# Nanobody design against a Parcubacteria plasmid stabilization protein

Target, a plasmid stabilization protein from the Parcubacteria group: MHRKLLFLHLSENDAREIAAYIADDNPTAAQRFRAAFGETTELLLRMPHIGSLRVSGKLALEDIRVVPVKDFERYFIFYRPIDEDIEIVRVLHGARDYASPF

Starting nanobody (the binder), numbered sequentially along the chain: QVQLQESGGGLVQAGDSLRLSCTTSGSIYGSYRMGWFRQAPGEEREFGASIDIFDTTTYADSVKGRFTISRDNAKNTVYLQMNSLKAEDTAVYYCAASDGFDARRASDYDYWGQGTQVTVSS

The two are predicted to dock like this:
């Protein structure tokens, strides 16, 4: 298996902004978030279909799947398996309606 | 397929500074980690520095405190600022990209530039 993580620039910004937000309040938690994010994306490389398929709105038409970040379960990685790779589309806080931003 | 192009190498004197650049192209994506490696004649490629998507940096002991890796996402460019250069820093410097979380070995990097020569004369 030679899957790659393909970060859309918006998703890179999402992840960076979340880590910065957490760091403003708790730098140690921000370090844990970065590690947990990496662990979660490595899981996606091994199990691309583990995330829940979004079944409503535009997300269902684009095969967008969602997985919570390990230990930071209010934060979600929105991703799509593409051929043999994993496209990271967004990283968002779970209190929002995600059907609209796509 | 992502393409990496190094620039900024050259001949300098010991004690000088030099900044290398690595520009990525051919992709709408970033990579999880970017790194700089170097290879002196007859040696294996040696890890120098890396930077991840969170701007977390890692350095080899031999360059720590003298080299700084940074990036400018607007220009799709990663930099290696090399200060207080020594004769033993003479090498071909390679930019590389990896999708792996922990990538210190050359075998952990999937994409490589062609290299840029840095020569430090005494």

All structures were computed, and the effects on binding are estimates from those models that have not been tested by experiment.

Design 1. G100R, in the binder's CDR3, was predicted to be strongly beneficial. G100 had made no lasting contact, and the arginine only grazed target E42. Elsewhere, binder I28 gained a backbone hydrogen bond with target H9, binder Y32 met target G38, and binder R71 formed a salt bridge with target E12. A positive charge suits the neighborhood of a glutamate, but so light a touch suggested that much of the benefit was indirect. This became the working design.

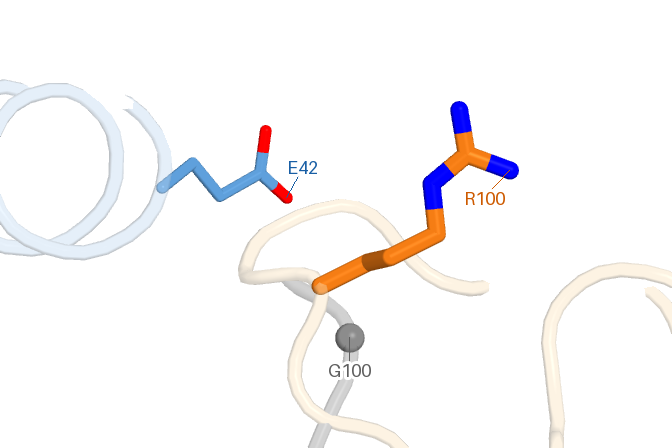
G100R near target E42, with the old side chain in gray, the new one in orange and target residues in blue. Only one of the repeated predictions is pictured each time, with dashes for its possible hydrogen bonds; the text counts only contacts that most of the models share.

Design 2. With Y29F in CDR1, the nanobody was expected to be a much weaker binder. Y29 had rested against target L6, F7, L8 and E87 and hydrogen-bonded to E87, whereas the variant could not be placed reliably on the target. Phenylalanine keeps the ring and lacks only the hydroxyl, so the bond to E87 was probably important.

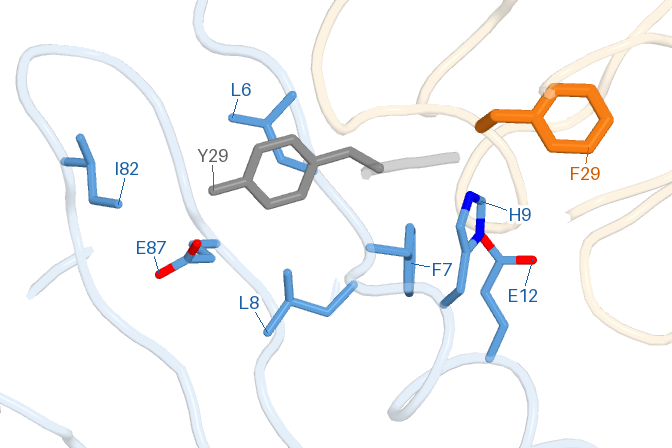
Y29F overlaid on the earlier pose, with target L6, F7, L8 and E87.

Design 3. Y29A was predicted to be strongly deleterious, and no dependable model of the complex emerged. Alanine removed both the hydroxyl that bonded to target E87 and the ring that covered L6, F7 and L8. A methyl group presumably could serve neither the polar nor the hydrophobic part of this site.

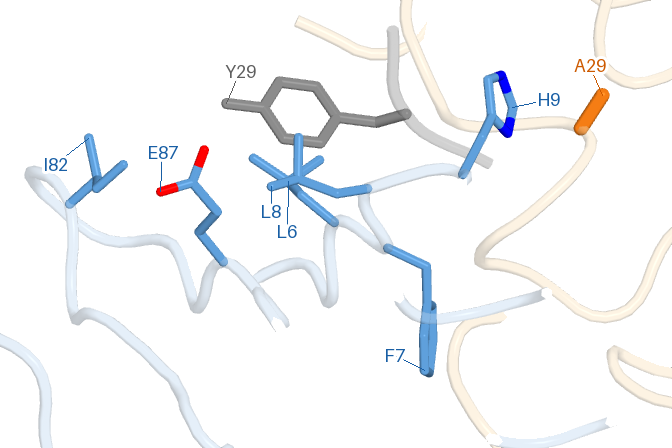
Y29A overlaid on the earlier pose, with target L6, F7, L8 and E87.

Design 4. The CDR1 change G30N gave what was expected to be a far weaker binder. The backbone of G30 had hydrogen-bonded to the backbone of target F7 and to target E12. The variant's placement was uncertain, so the cause could not be seen, but asparagine's shape or backbone preferences may have disturbed this close approach to the target strand.

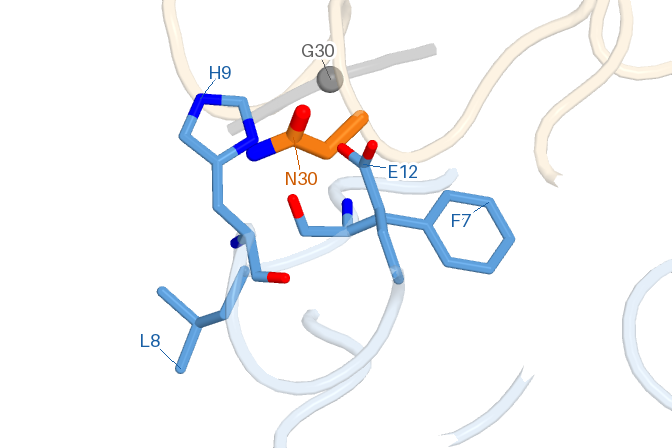
G30N overlaid on the earlier pose, with target F7, L8, H9 and E12.

Design 5. I28L and Y29I in CDR1, with D102H and D110N in CDR3, were together predicted to be highly deleterious. Binder I28 had contacted target L8 and H9, D102 had sat near the like charge of target E42, and D110 had touched target H2. No trustworthy binding mode remained. Losing the tyrosine at 29 was a plausible cause, given designs 2 and 3, although the changes could not be separated.

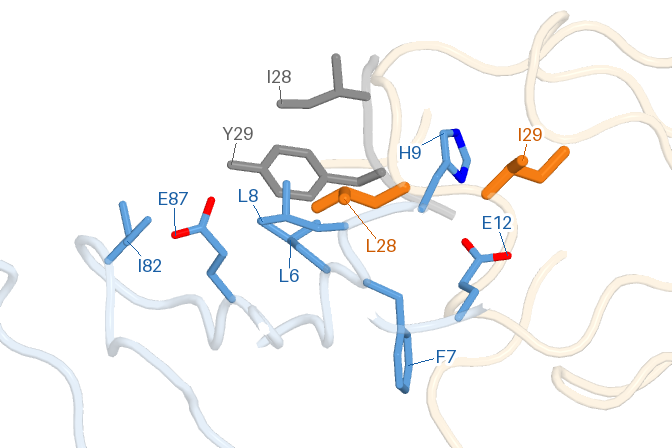
Y29I and I28L overlaid on the earlier pose, with target L6, F7, L8, H9 and E87.

Design 6. F54L, in CDR2, was expected to make a much weaker binder. F54 had nestled between two target helices, against A15 and A19 of one and F33, R34 and F37 of the other. With leucine, the model found no convincing fit. Hydrophobicity alone therefore seemed insufficient, and this partly aromatic pocket probably needed the size and flat face of a ring.

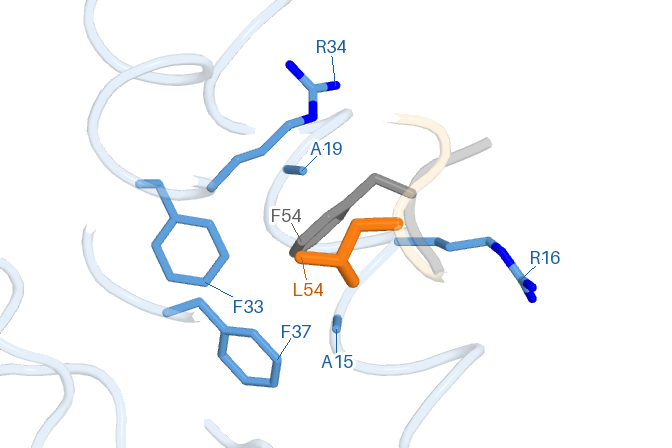
F54L with target A15, A19, F33, R34 and F37.

Design 7. The pairing of S27N in CDR1 with F54Y was predicted to be strongly deleterious. Binder S27 had only brushed target H9, while F54 had filled the pocket between the helices. The variant had no well-defined position on the target. A hydroxyl would be costly to bury among alanines and phenylalanines, which made F54Y the likelier cause, but S27N could not be excluded.

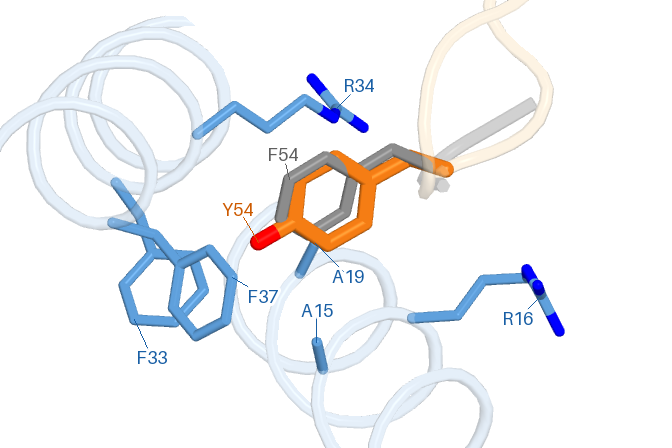
F54Y overlaid on the earlier pose, with target A15, A19, F33 and F37.

Design 8. A nanobody carrying G30T, S31R, T56G and Y111F was expected to be a far weaker binder, and its complex could not be modeled reliably. Beforehand, binder G30 had bonded to target F7 and E12, S31 had hydrogen-bonded to target K4, T56 had skimmed target R34, and Y111 had leaned on K4. Arginine at 31 would put a bulky positive group near that lysine, a possible source of strain, but no single change could be blamed.

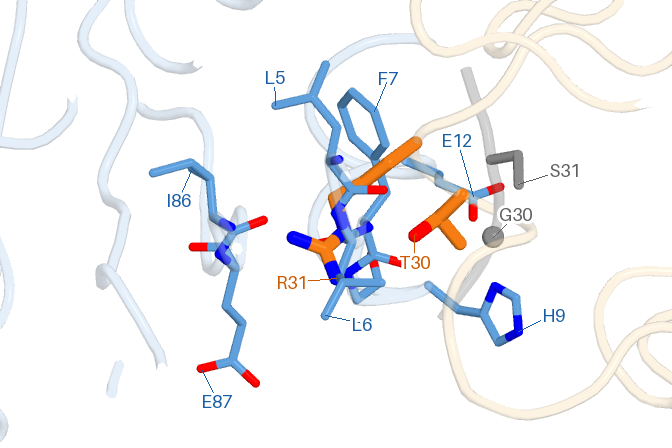
G30T and S31R overlaid on the earlier pose, with target L5, L6, F7, H9 and E12.

Design 9. Y29D, Y32L, D55G and D99E were predicted to be severely deleterious as a set. They altered several contacts at once: binder Y29 with target L6 to L8 and E87, Y32 with target F7, F37 and G38, and the salt bridges from D55 to target R16 and from D99 to target K4. No credible arrangement was found. Y29D might have been enough, since it removed the ring and brought a negative charge toward E87.

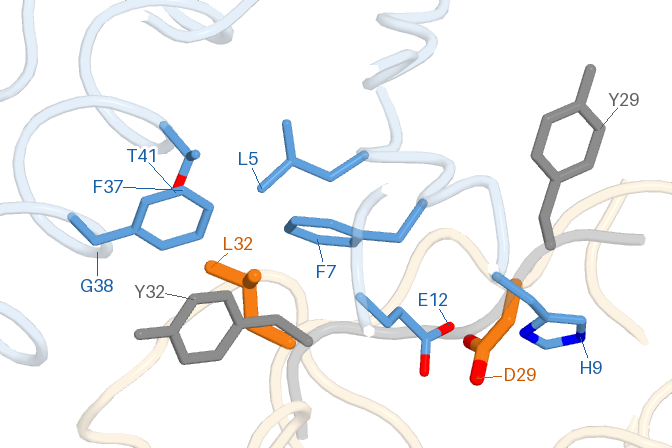
Y29D and Y32L overlaid on the earlier pose, with target F7, H9, F37 and G38.

Design 10. Combining Y32E in CDR1 with D102G in CDR3 was expected to yield a much weaker binder. Y32 had lain against target F7, F37 and G38, a nonpolar patch poorly suited to a carboxylate. D102G should have relieved repulsion from target E42, though it may also have loosened the loop. The variant's docking was too uncertain to distinguish these effects.

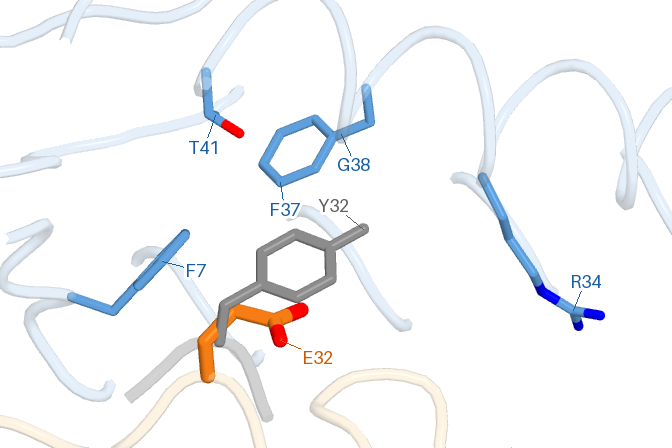
Y32E with target F7, F37 and G38.

Design 11. Y29F together with D99S was predicted to be strongly deleterious, again leaving the complex poorly defined. Binder D99 had contacted target K4 and L5, with a salt bridge to the lysine and a hydrogen bond to the L5 backbone. Because Y29F alone had already produced such an outcome, this design said little about serine at 99.

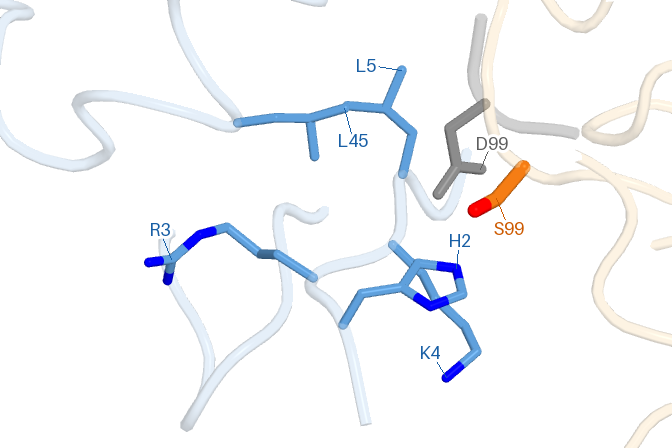
D99S with target K4, L5 and neighboring residues.

Design 12. With S31Y, F54D, R100N and Y111E, the nanobody was expected to be a far weaker binder. Binder S31 and Y111 had both contacted target K4, R100 had lightly touched target E42, and F54 had occupied the helical pocket. No reliable complex was obtained. Putting a charge in that largely hydrophobic pocket and giving up the arginine from design 1 were both plausible causes.

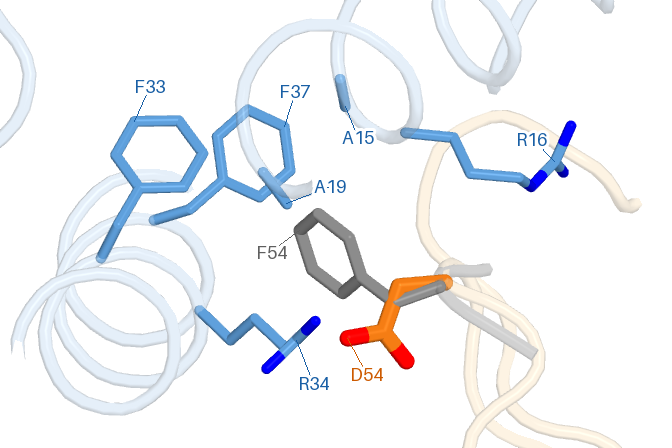
F54D overlaid on the earlier pose, with target A15, A19, F33 and F37.

Design 13. I28T, in CDR1, was predicted to be beneficial. Isoleucine had rested on target L8 and shared a backbone hydrogen bond with H9, whereas threonine made only glancing contact with F7 and H9. Binder Y32 gained contact with target T41, but binder R71 and N73 lost their polar links to target E12. These contacts did not explain the improvement, though they suggested that position 28 needed no large side chain. I28T joined G100R in the working design.

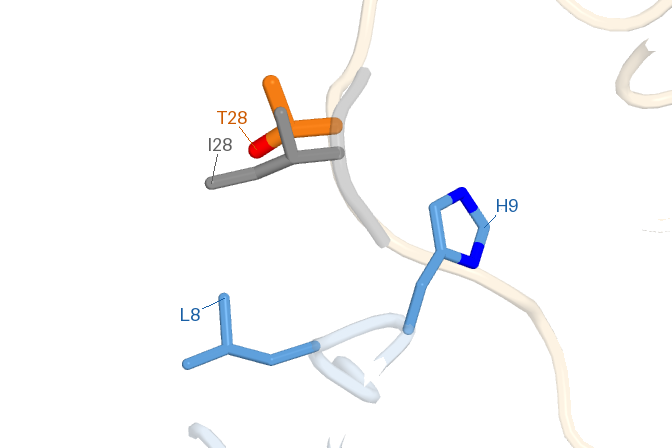
I28T with target L8 and H9.

Design 14. T28V and the CDR3 change Y111W together gave what was expected to be a stronger binder. Valine touched target F7 and H9 as lightly as threonine had. Tryptophan kept tyrosine's contact with target K4 and also reached H2, plausibly through its broader ring. Binder R71 and N73 regained their links to target E12, while Y32 lost T41 and D102 came near the like charge of E42. Neither change could be credited alone, and both were carried forward.

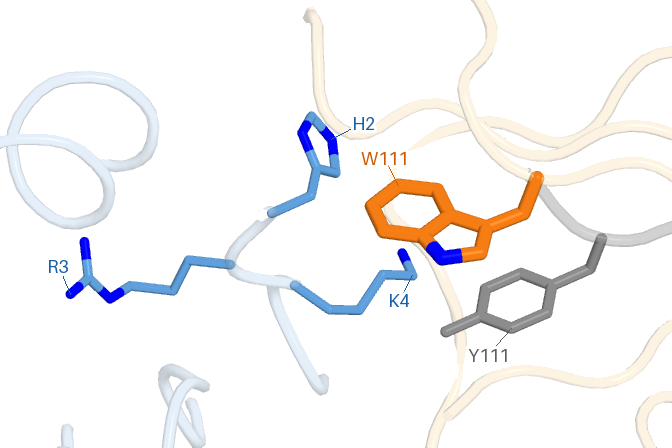
Y111W with target H2, R3 and K4.

Design 15. G30T, Y32V, T58E and D99S were jointly predicted to be beneficial. Binder T30 kept the backbone pairing with target F7 and lay against H9 and E12, in place of glycine's hydrogen bond to E12. V32 retained contact with target F7 but gave up F37 and G38, and position 58 in CDR2 had no lasting contact before or after. S99 lost the salt bridge to target K4 yet still touched K4 and bonded to the L5 backbone. Elsewhere, the backbones of binder T24 and S27 gained hydrogen bonds to target H9, and S31 gained one to the L5 backbone, while I53 lost F7 and F37 and R71 lost E12. Closer bonding along the target strand may have outweighed the losses. All four changes entered the working design, showing that G30T and D99S, seen in designs 8 and 11, could be accommodated in this setting.

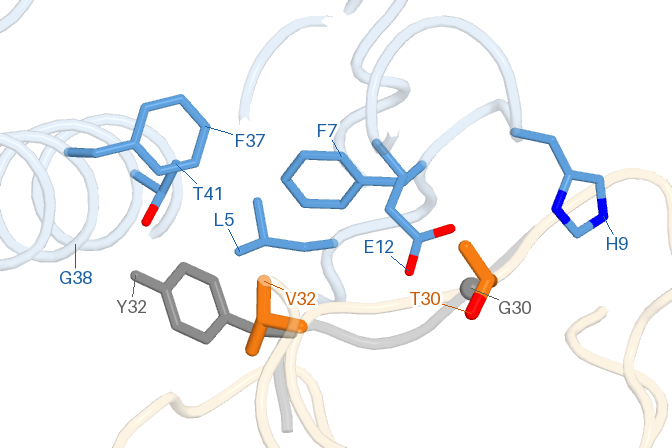
G30T and Y32V with target F7, H9, E12, F37 and G38.

Design 16. S31D, in CDR1, was expected to produce a much weaker binder. Serine had hydrogen-bonded to the backbone of target L5, whereas aspartate held no lasting contact. Binder T24 and S27 also lost their bonds to target H9, although T30 gained bonds to H9 and E12 and F101 reached target F7. Serine's hydroxyl can donate a hydrogen bond and a carboxylate cannot, which may explain why the loop's contacts rearranged.

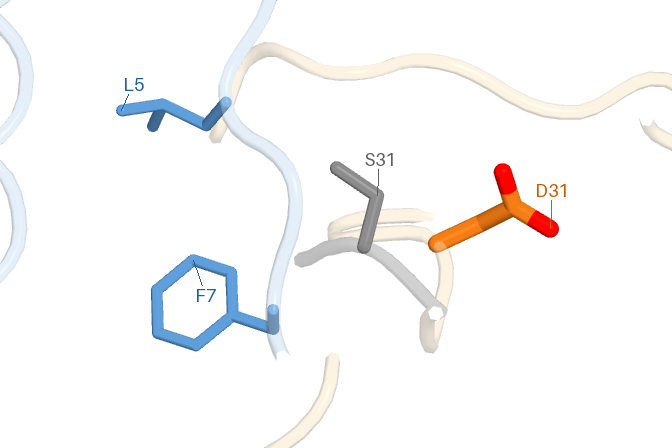
S31D with target L5 and F7.

Design 17. The combination of F54E, S99T, F101M and D110E was predicted to be highly deleterious. Binder F54 had filled the helical pocket, S99 had bonded to target L5, F101 had covered target F37 and G38, and D110 had touched target K4. The variant could not be positioned with any certainty. A charge in the F54 pocket was again the leading suspect, though its effect was not isolated.

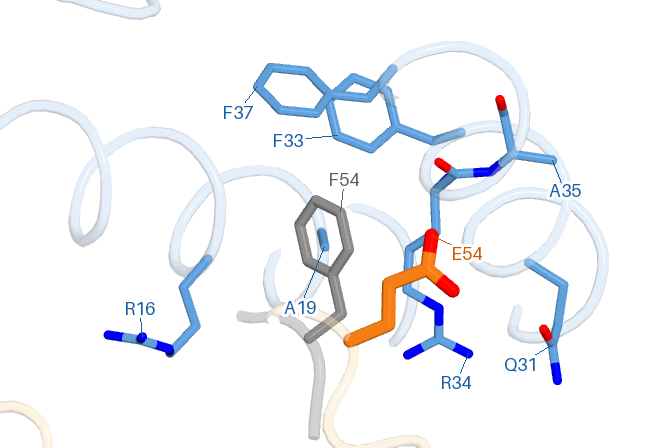
F54E overlaid on the earlier pose, with target R16, A19, F33, R34 and F37.

Design 18. With S99A in CDR3, the nanobody was expected to be a far weaker binder. Alanine still touched target K4 but lost serine's contact and hydrogen bond with L5. The bonds from binder S31 to L5 and from T24 and S27 to H9 also disappeared, and new links from T30 and R71 to target E12 and from D55 to target R16 did not compensate. Aspartate and serine had both bonded to the L5 backbone, so a small polar group at 99 probably helped hold the interface in register.

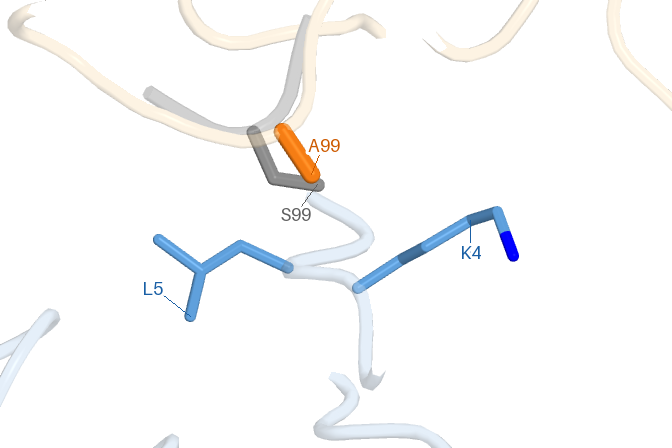
S99A with target K4 and L5.

Design 15 was the best overall and was expected to be a much stronger binder than the starting nanobody, with a confidently modeled interface. It carried I28V, G30T, Y32V, T58E, D99S, G100R and Y111W.

Final sequence: QVQLQESGGGLVQAGDSLRLSCTTSGSVYTSVRMGWFRQAPGEEREFGASIDIFDTTEYADSVKGRFTISRDNAKNTVYLQMNSLKAEDTAVYYCAASSRFDARRASDYDWWGQGTQVTVSS

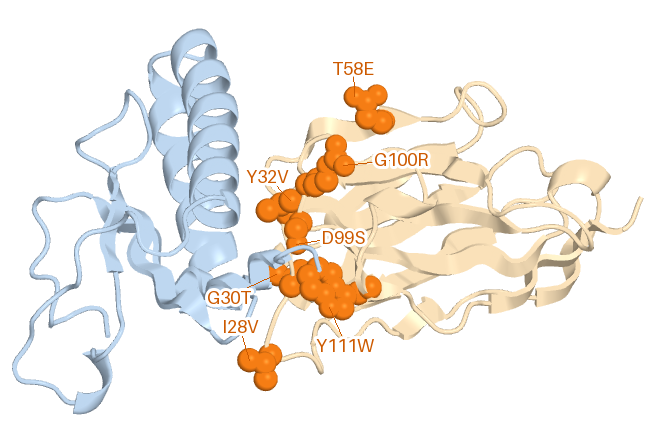
The whole final complex, with the target in pale blue, the binder in pale orange and side chains that differ from the start as orange spheres.

The predictions favored a binder that gripped both the target strand from K4 to F7 and the pocket between the helices. Along the strand, they favored tyrosine at binder position 29, with its ring against target L6 to L8 and its hydroxyl on E87, and backbone pairing between position 30 and target F7. Small hydrogen-bonding side chains at 31 and 99, both serines in the best design, suited the exposed backbone of target L5. In the pocket lined by target A15, A19, F33 and F37, they favored phenylalanine at binder position 54.

Around these anchors, the predictions favored arginine at 100 and, as parts of combined changes, valine at 28 and 32, threonine at 30 and tryptophan at 111 beside target K4. They argued against replacing Y29 or F54, even conservatively, and against asparagine at 30, aspartate at 31 and alanine at 99. Acidic side chains at 32 or 54 also looked unfavorable, though they were only tried in combination. Extra salt bridges did not appear to make up for lost hydrogen bonds along the target strand.